Scientist: The target is a pentatricopeptide repeat-containing protein from a flowering plant, possibly just one domain: MDECEKIFSRMSDRKDDLSWNSMISGYRHNNLWYKAMVLGLFMIQRGQRLDHFTFVTVLCACASVATLERGMELHASALRARLESNVLVGGALVAMYSQCRRIDFALRVFDMMPKRNVYSWNSMISGYARHGYGEKALRLFSRMVQSGQRLDHICQCS

The starting design is a 64-residue minibinder: MSEKEEEIRNAEKQFREVARVFAEYLERLAEESGDGGEEVRKAKREAKEYMELKKEYIEELRRA

Folding the sequences together gives this model.
């Protein structure tokens, strides 16, 4: 948190929301997931608005660190920002809860999404497989095929 | 390790995890329902289809 306070001080002098998003994106591109997560949470706690791409980056960072408490805070923030219907944010929430070993929370998010992409389907299927639920993973794949989802690319969040 | 190389490693790890879990499930299903049952044949087809899609994704990552 001391590092975040120093970053916040420098950013306050610039007074530019794009600088926050750019720094978080830079941390992600350099595989500094913990720093991306911490800065993102810090900005949210300070009332800063994150765009949905930055929110996805912070959620993916949270999934990589596998911290359920931080992930639940991000989920609540996404709800307050009315981002829960965004297919990219929803997919990132599914992946985050799956990596935090709360496949039940992941499924709840997944079922409430108005639209799903290949990433959200694969996140659920891989999550079930990681937990040893082969039957549920195959049944979910059957749902994916029946839904008409294109199957030519399966993308994953690292 | 580059971001691409790490993505490939993670995808390969997931491929092995899913393959093992599917194989275990299919074995149990065959023991319970008989190896030639319609349920077993359907499950085998779906598992194979999914694994082929993941394999294609990994190959595309390597080519990029």
């Amino acid at each position: 948190m001391d590092e975040c306070e120093k970053i916040f001080s420098r950013m306050s002098d610039r007074k530019d929301d794009l600088s926050w998003n750019s720094m978080i994106s830079g941390y992600r591109h350099n595989n500094l997931w913990y720093k991306a997560m911490v800065l993102g949470l810090f900005m949210i706690q300070r009332g800063q608005r994150l765009d949905h791409f930055t929110f996805v980056t912070v959620l993916c960072a949270c999934a990589s660190v596998a911290t359920l408490e931080r992930g639940m805070e991000l989920h609540a923030s996404a709800l307050r920002a009315r981002l829960e219907s965004n297919v990219l944010v929803g997919g990132a929430l599914v992946a985050m809860y799956s990596q935090c070993r709360r496949i039940d929370f992941a499924l709840r998010v997944f079922d409430m999404m108005p639209k799903r992409n290949v990433y959200s389907w694969n996140s659920m299927i891989s999550g079930y497989a990681r937990h040893g639920y082969g039957e549920k993973a195959l049944r979910l794949f059957s749902r994916m095929v029946q839904s008409g989802q294109r199957l030519d690319h399966i993308c994953q969040c690292s | 390790m580059s971001e691409k190389e790490e993505e490939i490693r993670n995808a390969e790890k997931q491929f092995r995890e899913v393959a093992r879990v599917f194989a275990e499930y299919l074995e149990r299903l065959a023991e319970e329902s008989g190896d030639g049952g319609e349920e077993v044949r359907k499950a085998k087809r779906e598992a194979k289809e999914y694994m082929e899609l993941k394999k294609e994704y990994i190959e595309e990552l390597r080519r990029a």

How does it sit?

Colleague: Every structure and binding outcome here is a computational prediction, not an assay result. The binder lays two helices against the target. From the first, Val18 and Val21 touch target Ala129, Phe22 and Tyr25 cover the helical patch around target Gly134 and Leu138, and Glu3 forms a salt bridge with target Arg28. From the second, Glu49, Tyr50 and Leu53 gather around target Phe141, while Glu46 and Tyr50 hydrogen-bond to target Ser142 and Asn122, respectively.

Scientist: Taking that as the baseline, does E60Y, late in the second helix, weaken binding?

Colleague: Yes, predicted binding is far weaker. Glu60 only grazes target Asp152, so its contacts hardly explain the loss. The mutant cannot be placed reliably, leaving the bulky ring's role unclear.

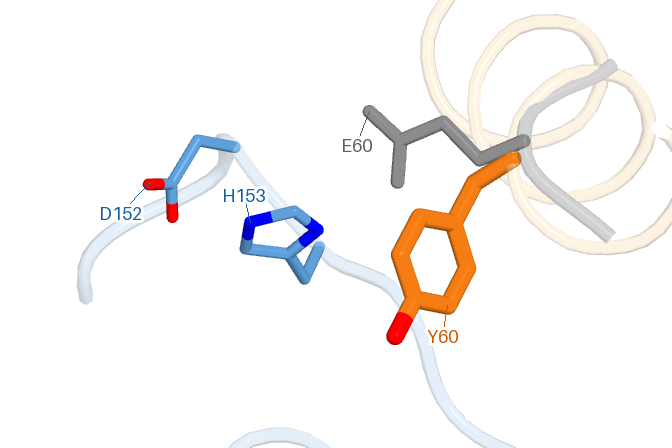
E60Y laid onto the baseline pose near target Asp152 and His153, with the old side chain gray, the new one orange and target residues blue. Dashes in these pictures mark polar contacts in a single prediction; the discussion ignores those that don't recur across predictions.

Scientist: Would A43G, earlier in that helix, be worth keeping?

Colleague: No, modelled binding declines. Ala43's light touch on target Leu138 disappears and the binder shifts. Gln14 reaches target Tyr119 and Asn122, but Val18, Val21 and Phe22 lose contact with target Ala129, Gly132 and Ala137, respectively. Flexible glycine may loosen the helix.

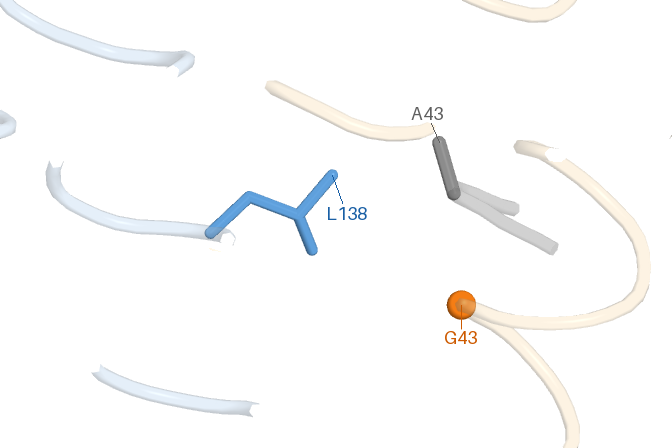
A43G beside target Leu138.

Scientist: I'm considering ordering A47V. Does it bind better or worse than the baseline?

Colleague: Worse, by prediction. Ala47, in the second helix, rests against target Leu138, and branched valine may not fit that space. With no dependable pose for the mutant, that remains an inference.

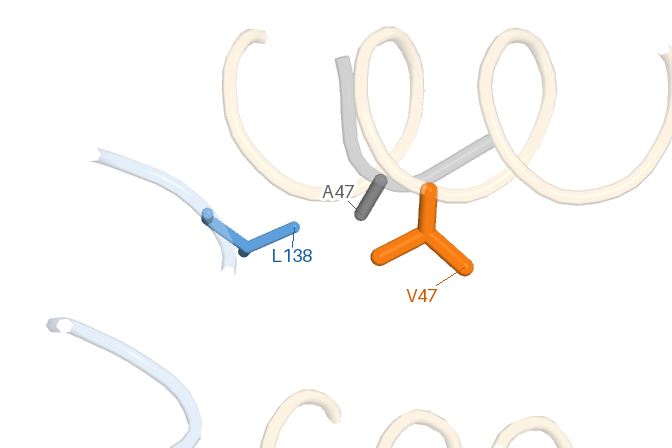
A47V beside target Leu138.

Scientist: Does E6Q, in the first helix, make this a weaker binder?

Colleague: No, a stronger one in the model, so it joins the baseline. It removes a negative charge, but neither side chain holds a lasting target contact. Elsewhere, Val21 gains target Gly134 and Ala47 loses target Leu138, an exchange that doesn't clearly explain the improvement.

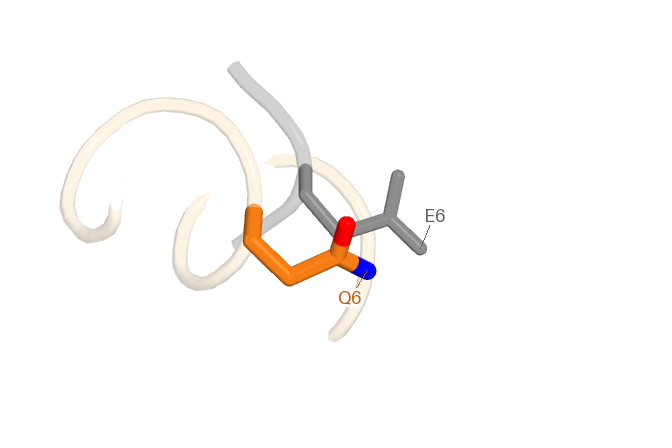
E6Q, with no target residue near enough to draw.

Scientist: Would F22S with E46A, one in each helix, be worth adopting?

Colleague: No, computed binding falls sharply, and no reliable pose emerges. Phe22 covers target Ala137 and Leu138, while Glu46 touches that leucine and hydrogen-bonds to target Ser142. The small replacements probably sacrifice both nonpolar cover and the bond, though their effects can't be separated.

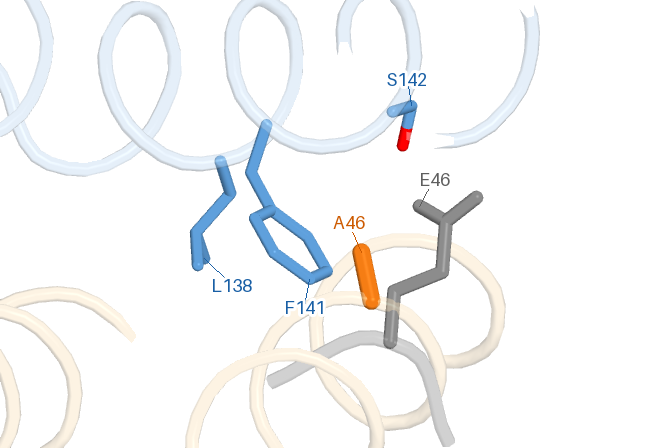
E46A with target Leu138, Phe141 and Ser142.

Scientist: Is a mutant carrying Y25L and E56I better or worse than the baseline?

Colleague: Far worse in the prediction, with its placement uncertain. Tyr25 spreads over target Gly134, Glu135 and Leu138, whereas Glu56, in the second helix, just brushes target Asp152. Losing the broad ring seems the likelier cause, but neither substitution appears alone.

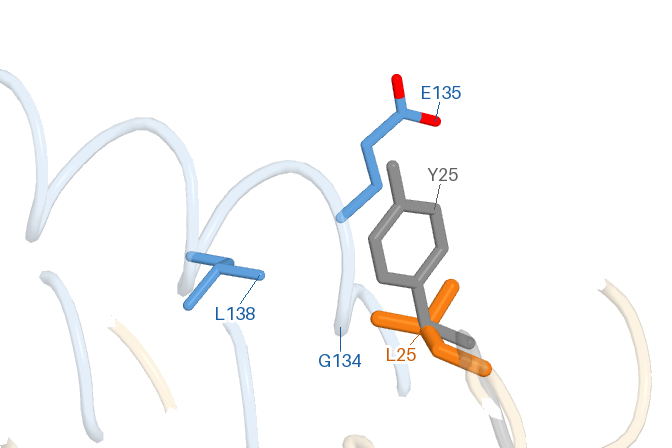
Y25L laid onto the baseline pose near target Gly134, Glu135 and Leu138.

Scientist: Do V18T and K54R together weaken binding?

Colleague: No, they are predicted to strengthen it, and both enter the baseline. Threonine, shaped like valine, keeps the contact with target Ala129. On the second helix, Lys54 only skims target Asn122, Ser126 and Ile154, while Arg54 settles against that asparagine. Ala47 also regains target Leu138, although Val21 loses target Gly134 and Leu53 loses target Ile154. Arginine's flat, polar tip may suit the site, but the credit belongs to the pair.

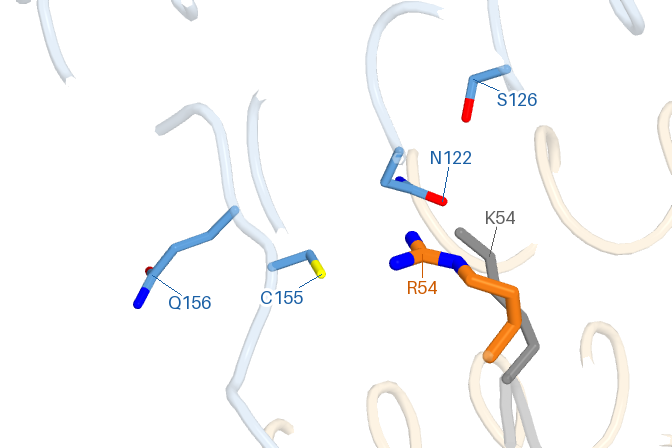
K54R with target Asn122, Ser126, Cys155 and Gln156.

Scientist: Would E7A plus Y57R be worth keeping?

Colleague: No, expected binding declines. Tyr57, in the second helix, lies against target Ile154 and Cys155 and hydrogen-bonds to the latter's backbone; arginine scarcely reaches that cysteine. In the first helix, alanine gives up Glu7's faint contact with target Cys157 and Ser158. Either loss along this terminal loop could matter.

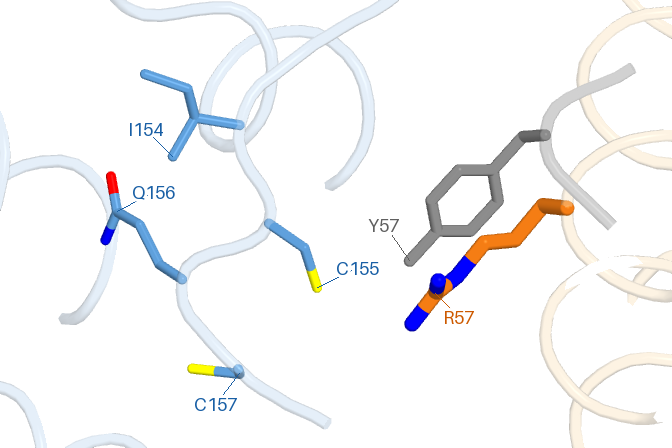
Y57R with target Ile154, Cys155, Gln156 and Cys157.

Scientist: If I order E7R with F22L, should I expect better or worse binding?

Colleague: Much worse, as modelled, and the mutant has no trustworthy pose. Glu7 only skims the target's tail, while Phe22 sits against target Ala137 and Leu138. Leucine is still nonpolar but may not replace the flat ring, though the charge reversal at position 7 could also contribute.

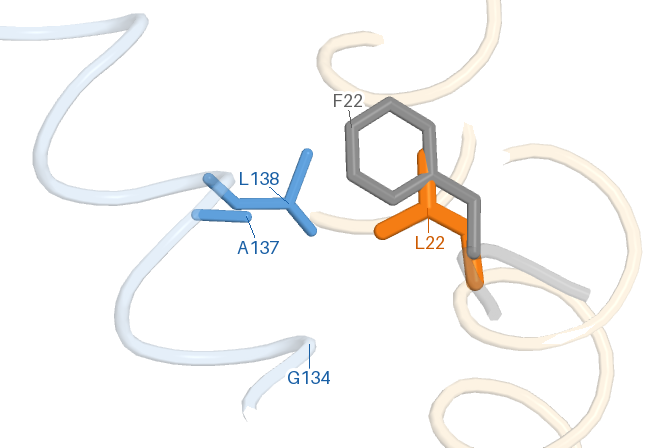
F22L with target Gly134, Ala137 and Leu138.

Scientist: Does K44R with Y57Q, both in the second helix, make a weaker binder?

Colleague: Yes, weaker by prediction. Binder position 44 makes no stable target contact either way. Gln57 hydrogen-bonds to target Asn122 but abandons tyrosine's loop contacts. Binder Glu7 and Phe22 gain some packing, while Glu46 and Leu53 both lose target Phe141, so the new bond may be poor compensation.

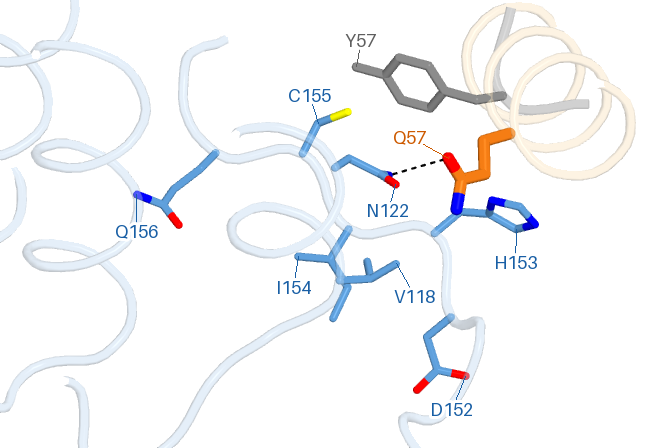
Y57Q with target Asn122 and the stretch from Asp152 to Gln156.

Scientist: Would F22V and Y50R be worth adopting together?

Colleague: No, computed binding drops steeply, with no convincing placement. Both lose a ring: Phe22's on target Ala137 and Leu138, and Tyr50's on target Ile125 and Phe141. The hydroxyl that bonds to target Asn122 goes too. Valine may be too small, and charged arginine may suit that nonpolar surface poorly, but the blame can't be divided.

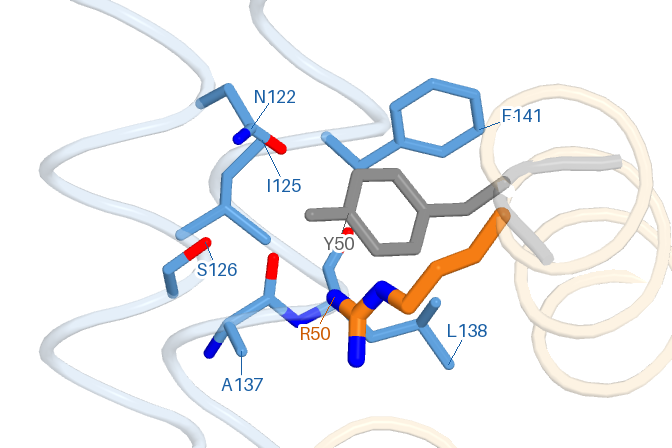
Y50R laid onto the baseline pose near target Asn122, Ile125 and Phe141.

Scientist: Does the mutant with E3M and V21Q bind better or worse than the baseline?

Colleague: Far worse, the model says. Met3 lies against target Arg28, His29 and Ser158, but cannot make Glu3's salt bridge to the arginine, and the hydrogen bond to the histidine is gone. Gln21 keeps valine's contacts with target Ala129 and Gly132, though it puts a polar group there. Either could be costly. Some second-helix packing also disappears, including Glu46 on target Phe141 and Tyr57 on target Cys155.

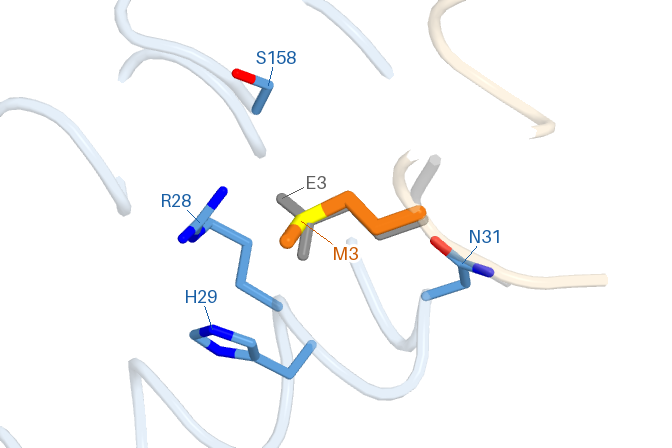
E3M with target Arg28, His29, Asn31 and Ser158.

Scientist: Does Y57E weaken binding?

Colleague: Yes, predicted binding is weaker. Glutamate still touches target Ile154 but loses tyrosine's packing and backbone hydrogen bond at target Cys155, plausibly loosening the hold on that loop. Elsewhere, Phe22 gains target Gly134, while Met1 loses a backbone hydrogen bond to target Asn31.

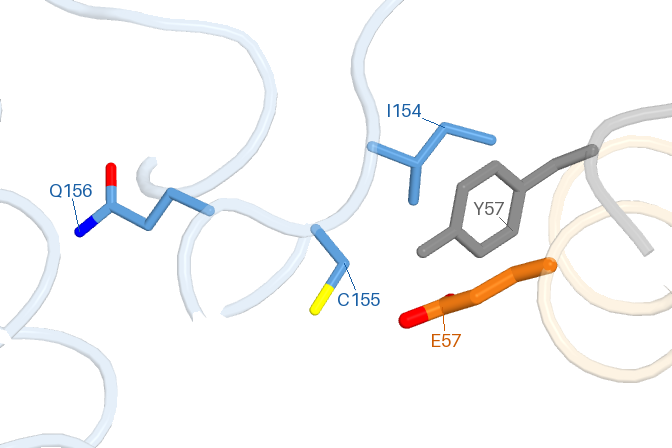
Y57E with target Ile154, Cys155 and Gln156.

Scientist: Would L53Y combined with Y57E be worth keeping?

Colleague: Yes, modelled binding improves, and both join the baseline. Leu53 offers only nonpolar contact with target Phe141 and Leu151. Tyr53 lies against target Asn122, Leu151 and His153, hydrogen-bonds to that asparagine and to the backbone of target Asp152, and bonds to the histidine through its own backbone. Glu57 now meets target His153 instead of Ile154 and Cys155. Glu7 picks up target Cys155 and Ser158, although Thr18 and Ala47 lose their packing. Since Y57E alone is unfavorable, the gain seems to depend on Tyr53, whose ring and hydroxyl can link a target helix to the loop. Whether it needs Glu57 is unknown.

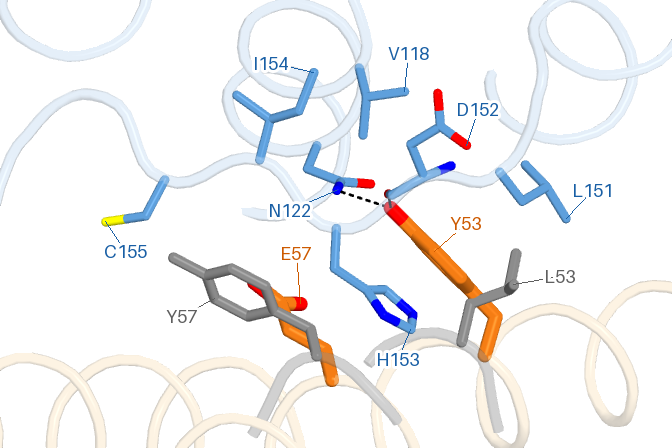
L53Y and Y57E with target Asn122 and the stretch from Leu151 to Cys155.

Scientist: I'm weighing an order for F22M with E56R. Is it better or worse than the baseline?

Colleague: Far worse in computed binding. Methionine keeps Phe22's contacts with target Ala137 and Leu138, but arginine loses Glu56's contact with target His153. Despite some gains, such as Glu17 on target Arg130, Tyr50 loses its hydrogen bond to target Asn122 and Glu46 leaves target Phe141. A flexible chain in place of the ring, the reversed charge, or both may unsettle the interface.

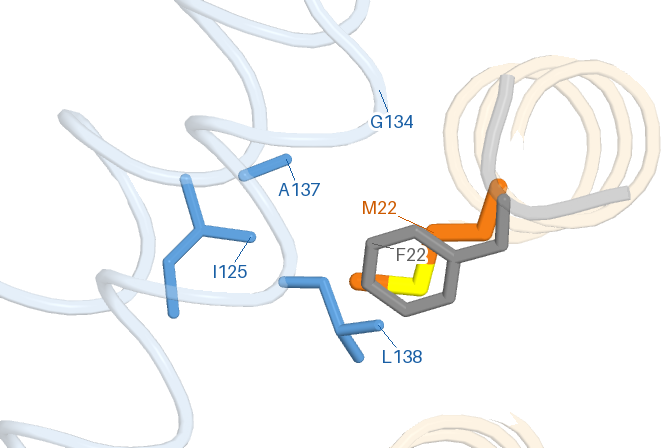
F22M with target Ile125, Gly134, Ala137 and Leu138.

Scientist: Do E3R and E49M make this a weaker binder?

Colleague: No, predicted binding is about the same, and the baseline stays. Arg3 trades the salt bridge for a like charge near target Arg28, but hydrogen-bonds to target His29 and the backbone of target Ser158, which may offset the cost. Met49 touches target Phe141 just as Glu49 does.

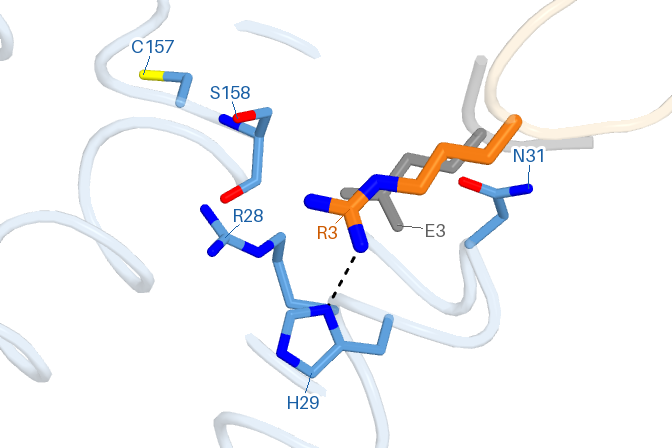
E3R with target Arg28, His29 and Ser158.

Scientist: Would F22L by itself be worth adopting?

Colleague: No, expected binding falls a long way. The binder takes a different pose, with Leu22 against target Phe141 rather than Ala137 and Leu138. With no other substitution involved, this suggests that the site needs phenylalanine's size and flat shape as well as its nonpolar character.

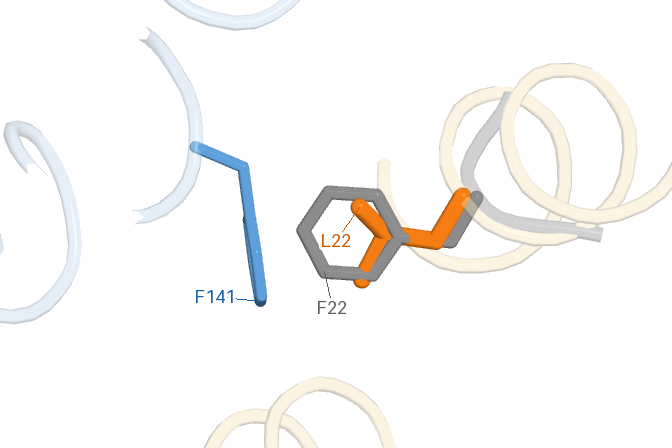
F22L near target Phe141, with the old binder laid onto the new pose.

Scientist: Which design is best overall?

Colleague: The one carrying E6Q, V18T, L53Y, K54R and Y57E. It is predicted to bind far better than the start, and its interface is modelled with confidence: MSEKEQEIRNAEKQFRETARVFAEYLERLAEESGDGGEEVRKAKREAKEYMEYRKEEIEELRRA

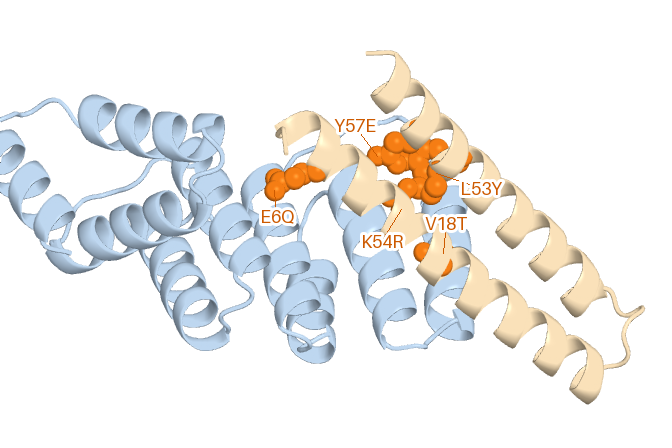
The final complex, with the target pale blue, the binder pale orange and side chains that differ from the start as orange spheres.

Scientist: So what does this target want from a binder?

Colleague: The predictions favor an aromatic core: Phe22 and Tyr25 over the target patch from Gly134 to Leu138, and Tyr50 on target Ile125 and Phe141. The case is clearest for Phe22, since every mutant replacing it fares far worse. They also favor Tyr53 linking target Asn122 to the loop around His153, with Arg54 against that asparagine and binder glutamates 56, 57 and 60 around the histidine.

At the edges, the favored design keeps Val21 on target Ala129 and Glu46 bonded to target Ser142. Binder position 3 seems to suit a side chain that makes polar bonds near target Arg28 and His29, though not necessarily an acidic one. The predictions argue against glycine at binder position 43, valine at 47 and tyrosine at 60, and against giving up Tyr57 unless something else takes hold of the target's terminal loop.